Mutating a minibinder against a CheX-like protein

The starting design is a helical minibinder of 67 residues, lying against a mostly helical surface of the chemotaxis phosphatase CheX-like domain-containing protein from Bacillaceae.

Target sequence: MSSQLVTHLLNSTTTAIKSVVPFEVQMEKPTLFRDKDIKTELGVVIGITGDIKGTMYLMTKKHTSSSIAEKMYGVSVEGDMLTSFQGEFGNMISGNISRIIYSEDVEIDITPPTVVEGKVTTNGHKVALKLSASILDIGEMDVILTIH

Starting binder: MSEKKYKYSRKEFRKLIDELLEDNDVTDEKVQRLAELMRISPRFAYLLLKSVIKERKKKKKKKKKKK

Modelled complex:
């Protein structure tokens, strides 16, 4: 995969996060993710296929996702409802990534989301990149993009 | 995505929910209708409708306590 494709994916992911999250978001510079294990209170795993082959891991604390959901829908979101929301949240972000990156003539397909808690082990990738988002006075959200 | 890309404001979203729940009843038809309009899963749509009903019950209880 070219460095230009990676740049398109990173930029599209940043734009998607800012488009979906209903608070002010500050993105940190991407870093290499060197661990094989991803630990999260609440996360979602989404496969990427097509011109880019990889996996998106979106990771939050429960409080952070609950605050986002409450802003979006105007009701308290906890428990099983929060788990369901996390899947929807992953869909919103990945769908926007697909739409945005298409403008760069990059075509990707997105798998259905899998909501996870605790530890997820990654493998089979050539590189892993971490994007960290600071959501104004709410919390942090990390996105790990593995590229195969 | 550019075909059905409108996003409901919080005010428009609440108006839609209030109209669906005029009779305080959650039905499969309402769940499917909300899921389609908001482009969310039926499960999440159901949980949203139930959450609004629960919120209404809490507000009714608080009103009684104030008297």
């Amino acid at each position: 995969m070219s460095s230009q494709l990676v740049t398109h994916l990173l930029n599209s992911t940043t734009t998607a996060i800012k488009s979906v999250v209903p608070f002010e978001v500050q993105m940190e510079k991407p870093t290499l993710f060197r661990d094989k294990d991803i630990k999260t209170e609440l996360g979602v795993v989404i496969g990427i296929t097509g011109d880019i082959k990889g996996t998106m891991y979106l990771m939050t604390k429960k409080h952070t996702s609950s605050s986002i959901a409450e802003k979006m829908y105007g009701v308290s979101v906890e428990g099983d409802m929060l788990t369901s929301f996390q899947g929807e949240f992953g869909n919103m972000i990945s769908g926007n990534i697909s739409r945005i990156i298409y403008s760069e003539d990059v075509e990707i397909d997105i798998t259905p989301p899998t909501v996870v808690e605790g530890k997820v082990t990654t493998n089979g990738h050539k590189v892993a990149l971490k994007l960290s988002a600071s959501i104004l006075d709410i919390g942090e959200m990390d996105v790990i993009l593995t590229i195969h | 995505m550019s075909e059905k890309k409108y996003k409901y404001s919080r005010k428009e979203f609440r108006k839609l929910i209030d109209e669906l729940l005029e009779d305080n009843d959650v039905t499969d038809e309402k769940v499917q209708r909300l899921a389609e309009l908001m482009r969310i899963s039926p499960r999440f749509a159901y949980l949203l409708l139930k959450s609004v009903i629960k919120e209404r019950k809490k507000k009714k209880k608080k009103k009684k306590k104030k008297k």

Binder helix 4 does most of the work, laying F44, L47, L48 and S51 over a largely hydrophobic patch around target Y73, V75, M81 and F85. Binder I40 and S41, in the preceding loop, meet target E88. From helix 2, binder F13 leans on target Y73, and R14 hydrogen bonds to the backbone of target G74. All structures and binding effects here are computed, and however plausible, none has been measured.

1. The E3→K, S41→K mutant is set against the starting design, and its predicted binding is inferior. Binder E3, in helix 1, has no lasting target contact, while S41 hydrogen bonds to target E88 through both backbone and side chain. Lysine might seem a natural partner for that glutamate, but the mutant cannot be placed reliably, and neither mutation can be blamed individually.

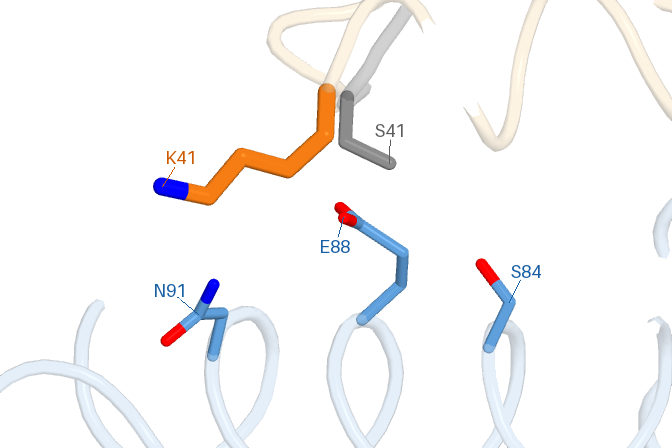
S41→K near target S84, E88 and N91, with the old side chain gray, the new one orange and target residues blue. Dashes in these pictures mark polar contacts in a single prediction; a bond that most other predictions lack is treated as absent in the text.

2. L48→V leaves the design a weaker binder in the prediction. The leucine reaches from helix 4 to target Y73 and M81. Valine is shorter and less comfortable in a helix, so it probably fills this space poorly, though the mutant's position is too uncertain to tell.

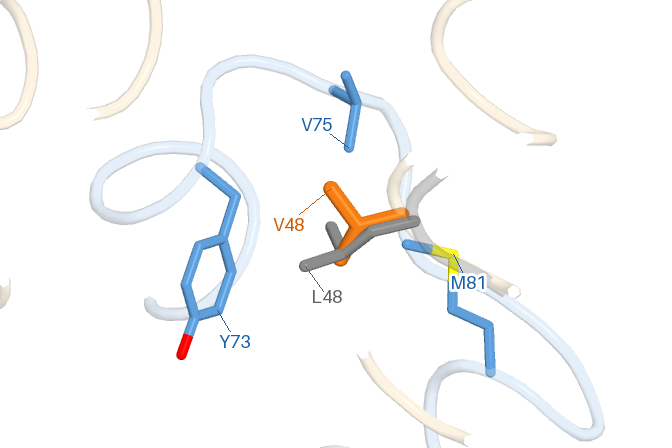
L48→V beside target Y73, V75 and M81.

3. Next comes R10→Y with V52→R. Predicted call: greatly enhances binding. Binder R10 only grazes target K71 and G74, whereas the tyrosine rests against P22 and M72 and hydrogen bonds to the V20 backbone. In helix 4, R52 firms up valine's faint contact with target V75. Binder F13 leaves target Y73, but Y6 now reaches target S19 and I100, and Y8 reaches V20. The wider footprint plausibly explains the gain, with credit going to the pair. This becomes the parent sequence.

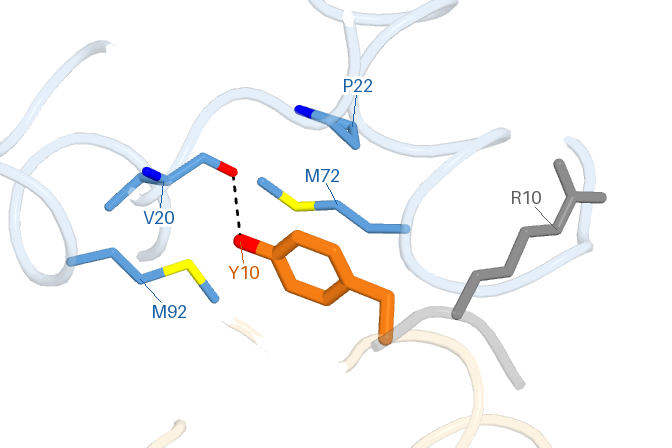
R10→Y with target V20, P22, M72 and M92, the old binder overlaid on the new pose.

4. Judged against the parent sequence, S51→A with E55→K confers improved predicted binding. Both sit in helix 4. Alanine keeps serine's contacts with target V75 and M81, and should suit both the helix and those nonpolar neighbours. Binder E55 only skims target G74 and V75, while lysine can donate a hydrogen bond to the G74 backbone, and does. Either could help, and both are carried forward.

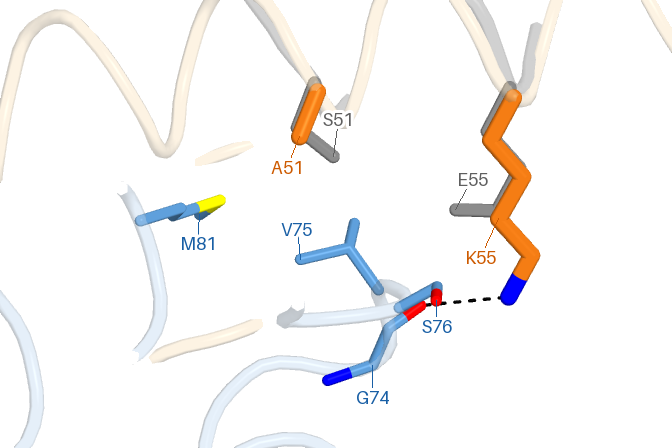
S51→A and E55→K near target G74, V75, S76 and M81.

5. The S9→N, S41→K mutant is compared with the parent sequence, and its modelled binding is superior. Binder loop position 9 stays off the target with either residue. K41 keeps the backbone hydrogen bond to target E88 but gives up serine's side-chain bond. Opposite charges may help, though the contacts do not explain the gain. Both mutations stay, so S41→K is acceptable here despite its showing in mutant 1.

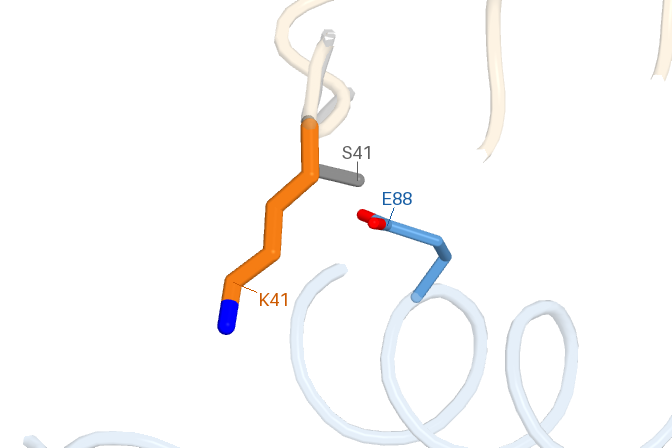
S41→K beside target E88.

6. E36→K with L48→V makes for a much weaker predicted binder. Position 36, in helix 3, is away from the target before and after. V48 still touches target Y73 but loses M81. Other contacts go too: binder K7 with target S19, M38 with Y73, and I40 with E88. The shorter side chain is a suspect, but E36→K may contribute.

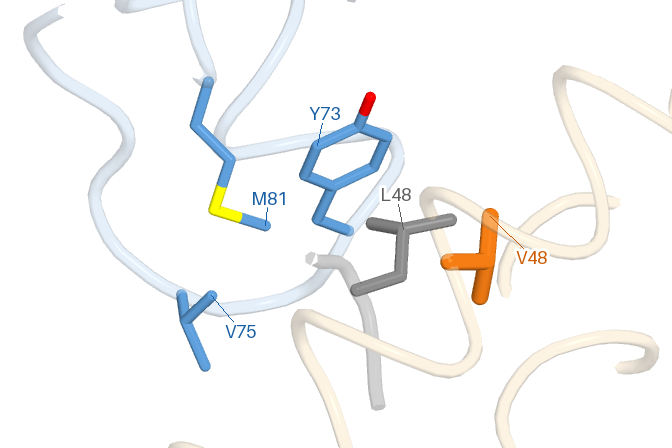
L48→V with target Y73, V75 and M81.

7. On to R14→L. Predicted call: sharply reduces binding. In the parent sequence, this helix 2 arginine hydrogen bonds to the backbones of target K71 and M72 and lies against M72 and Y73. Leucine keeps only the Y73 contact, and binder Y10 also slips off target M92. The site seems to want a long side chain with a hydrogen bond donor at its tip.

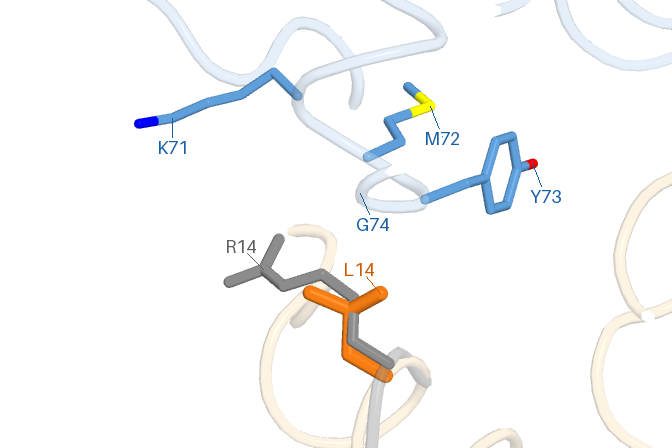
R14→L beside target K71, M72, Y73 and G74.

8. Relative to the parent sequence, K7→I confers greatly diminished predicted binding. This binder loop lysine hydrogen bonds to the target K18 backbone and rests on S19, while isoleucine holds neither. Binder Y6 also loses target R99 and I100, and Y10 loses its bond to V20. A stiff, branched residue may unsettle this whole stretch.

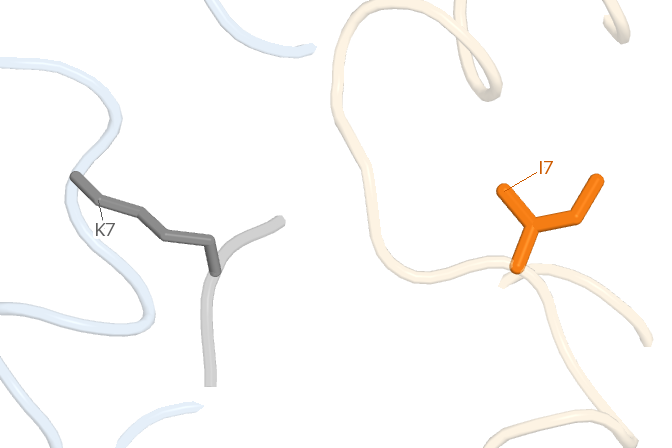
K7→I, with the old binder overlaid on the new pose and no target residue close enough to draw.

9. L48→V, alone this time, is set against the current parent sequence, and its computed binding is inferior. Again valine keeps target Y73 and loses M81, while binder Y10 comes away from target M92. With mutants 2 and 6, this suggests that leucine's extra length is needed to bridge Y73 and M81.

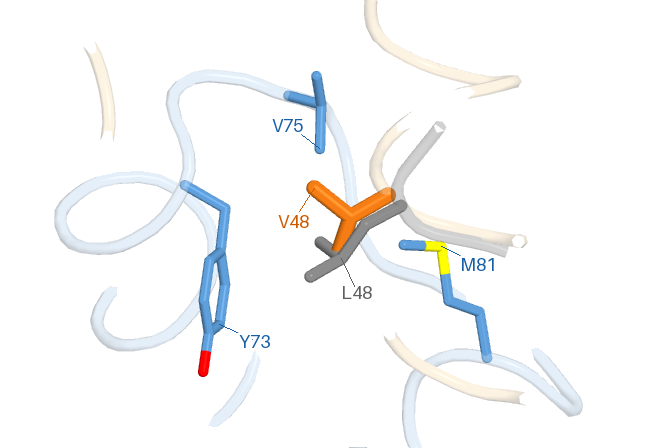
L48→V near target Y73, V75 and M81.

10. K7→R with R39→W is expected to leave the design a weaker binder. Arginine preserves the charge at position 7 but loses target K18 and S19, so charge alone seems insufficient. Binder loop residue R39 sits near the like charge of target R99. Tryptophan removes that potential repulsion but only brushes E88 and R99. Any relief apparently fails to offset the losses.

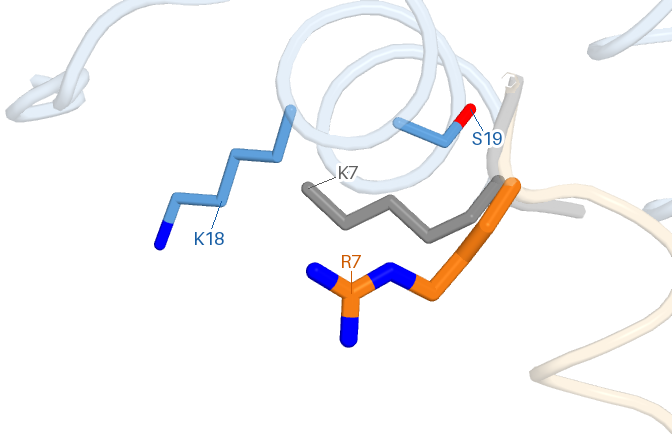
K7→R near target K18 and S19.

11. Now M1→S with R39→K. Predicted call: does essentially nothing to binding. The binder's first residue has no lasting target contact either way. K39 no longer sits close to target R99 and just skims E88, which suggests the neighbouring positive charges cost little. The parent sequence stays.

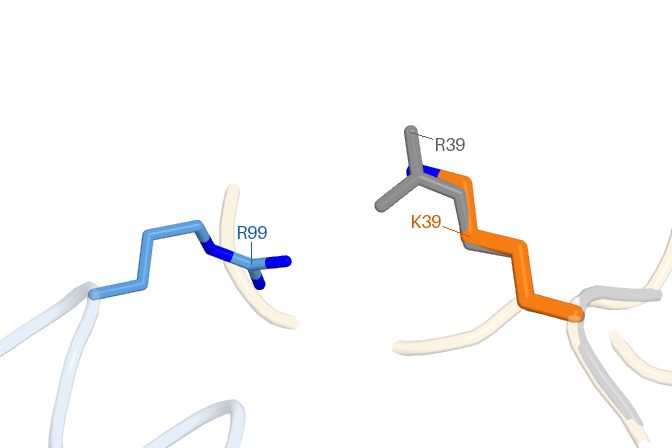
R39→K near target R99.

12. Judged against the parent sequence, I17→L with L48→Q confers much poorer predicted binding. Binder I17, in helix 2, only grazes target Y73, whereas L48 sits against both Y73 and M81. A polar amide is probably a poor fit for that greasy patch. However, the model finds no dependable placement, and I17→L could also disturb the binder's fold.

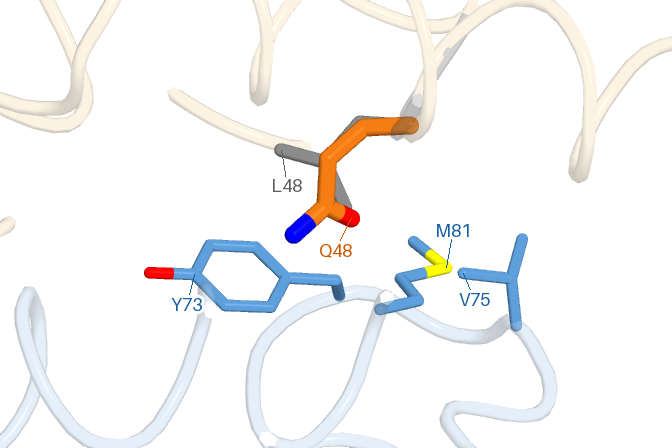
L48→Q with target Y73, V75 and M81, the mutant overlaid on the earlier design's pose.

13. The A45→L mutant is set against the parent sequence, and its predicted binding is superior. Neither residue at this helix 4 position keeps contact with the target. Binder R39 now leans on target R99, while Y10 loses target M92, so that last contact is evidently dispensable. Leucine may improve the binder's internal packing, but the interface offers no clear explanation. The mutation is kept.

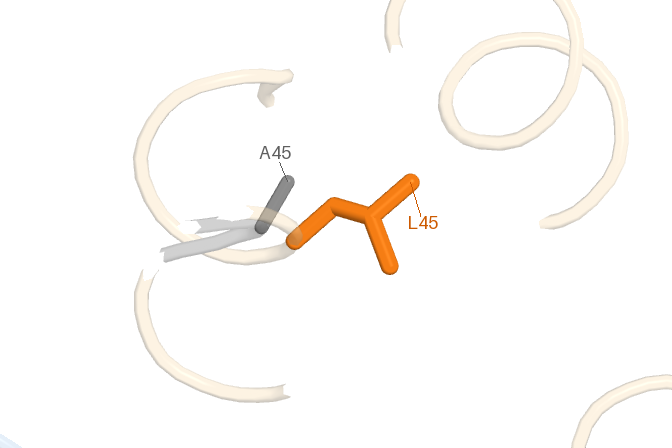
A45→L, with no target residue close enough to draw.

14. Y6→S with R14→K leaves a far weaker binder in the model. Binder Y6, in helix 1, covers target R99 and I100 and makes a backbone hydrogen bond to N96, whereas serine only brushes S19 and R99. K14 retains most of arginine's contacts but loses the bond to the target M72 backbone. Binder E3 and R39 also leave target K18 and R99, respectively. Both mutations give something up, so the cost cannot be divided.

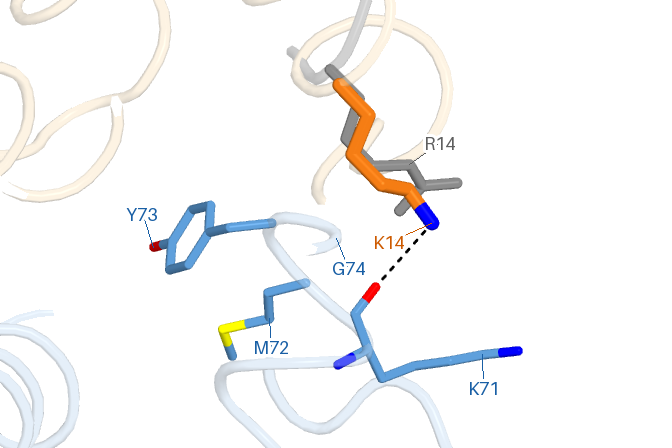
R14→K beside target K71, M72, Y73 and G74.

15. Next is K7→H with Y8→Q. Predicted call: reduces binding. Histidine trades target K18 and S19 for P22, and glutamine gives up tyrosine's contact with target M92. Binder Y10 gains packing against target V20, but E3 loses K18, and Y6 loses N96 and I100. Changing this loop appears to loosen the neighbouring helix's grip.

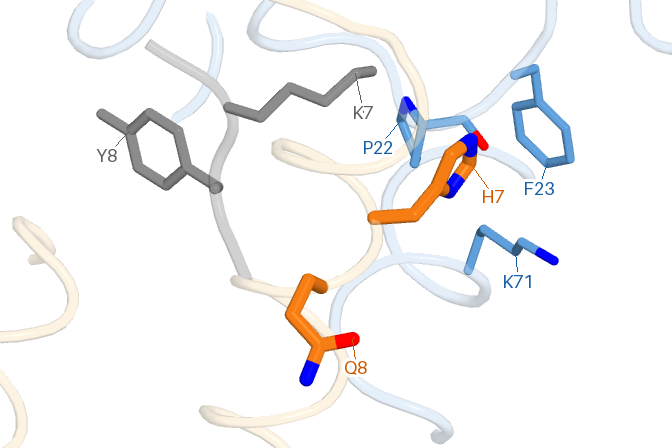
K7→H and Y8→Q with target P22, F23 and K71, the old binder overlaid on the new pose.

16. Compared with the parent sequence, Y6→I confers diminished predicted binding. Isoleucine keeps target R99 but loses I100, and its backbone bond moves from target N96 to S19. Binder Y8 picks up a hydrogen bond to N96, while E3 loses target K18. The broad ring probably covers this site better than a smaller hydrophobic group can.

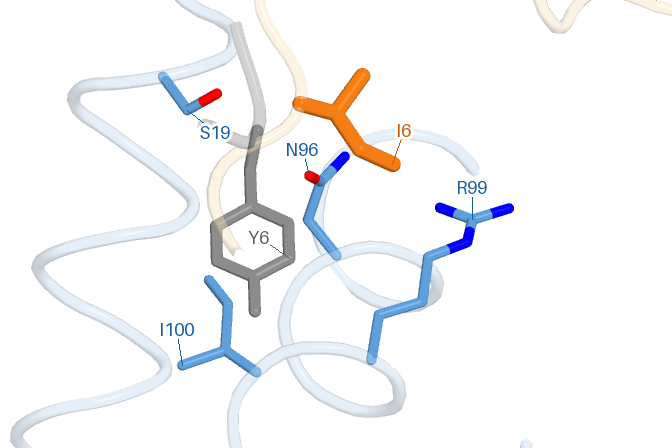
Y6→I near target S19, N96, R99 and I100.

17. The K7→E, Y10→F mutant is set against the parent sequence, and its predicted binding is about the same. Glutamate loses the bond to target K18 but stays on S19, which isoleucine, arginine and histidine all fail to do. Phenylalanine gives up target V20 and P22, keeps M72 and adds Y73. Neither the positive charge nor the hydroxyl looks essential, although the mutations could offset each other. Neither is kept.

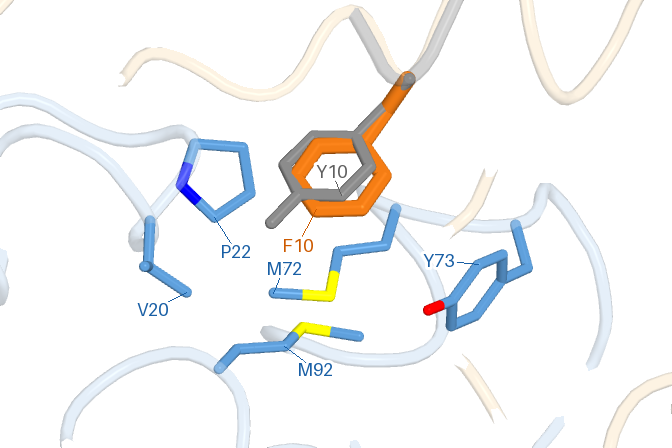
Y10→F among target V20, P22, M72, Y73 and M92.

18. E3→K with Y6→I leaves the design a weaker predicted binder. Binder E3 lies against target K18, and lysine loses that contact, possibly through charge repulsion. I6 has no lasting target contact here. Binder Y8 again bonds to target N96, and R39 leaves target R99. Since Y6→I is unfavorable alone, the contribution of E3→K is unclear.

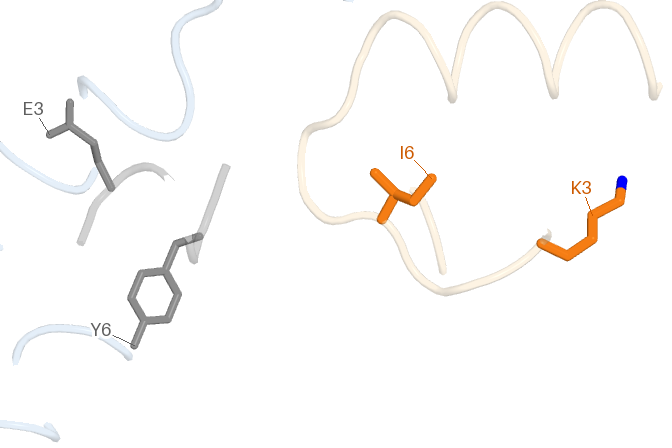
E3→K and Y6→I, with the old binder overlaid on the new pose and no target residue close enough to draw.

19. Here we have Y10→F with F44→Q. Predicted call: greatly reduces binding. Binder Y10 contacts target V20, P22 and M72, and F44 nestles among target Y73, M81, S84, F85 and E88. The mutant has no trustworthy docking position. Because Y10→F is tolerated in mutant 17, replacing the central F44 ring with a polar amide is the likelier cause, though it is never tested alone.

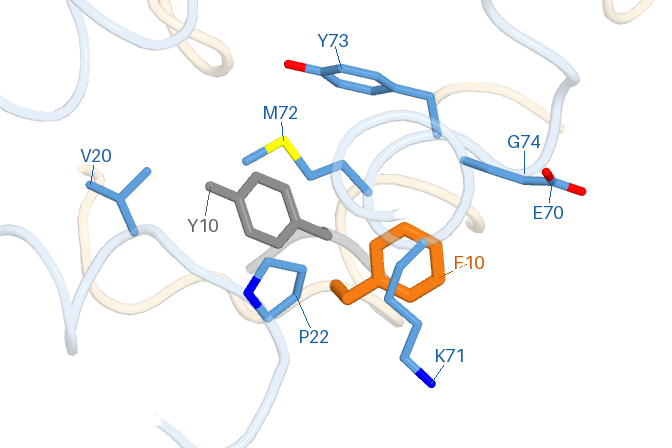
Y10→F with target V20, P22, M72 and Y73, the mutant overlaid on the earlier design's pose.

The best design overall is mutant 13, carrying S9→N, R10→Y, S41→K, A45→L, S51→A, V52→R and E55→K. It is predicted to bind far better than the start, and its interface is modelled with confidence.

Final binder: MSEKKYKYNYKEFRKLIDELLEDNDVTDEKVQRLAELMRIKPRFLYLLLKARIKKRKKKKKKKKKKK

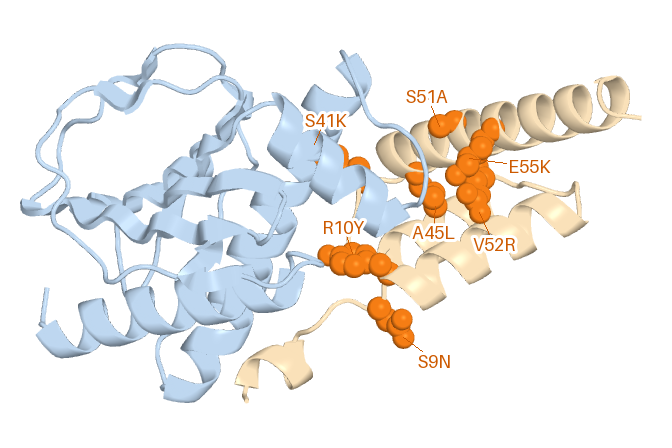
The whole final complex, with the target pale blue, the binder pale orange and side chains that differ from the start as orange spheres.

So what does this target want? The predictions favor a hydrophobic helix face over target Y73, V75, M81 and F85, built from binder F44, L47, a full-length L48 and a small A51. Around it, they favor long donors reaching the target backbone, R14 to K71 and M72 and K55 to G74, plus a backbone bond from position 41 to target E88. They also favor a second foothold made of aromatic rings: Y6 on target R99 and I100, Y8 on M92, and position 10 on M72. Position 7 does best when it stays against target S19, as lysine does. Avoid shortening L48, putting polar groups at 44 or 48, shrinking Y6, or replacing R14 or K7 with branched hydrophobic residues.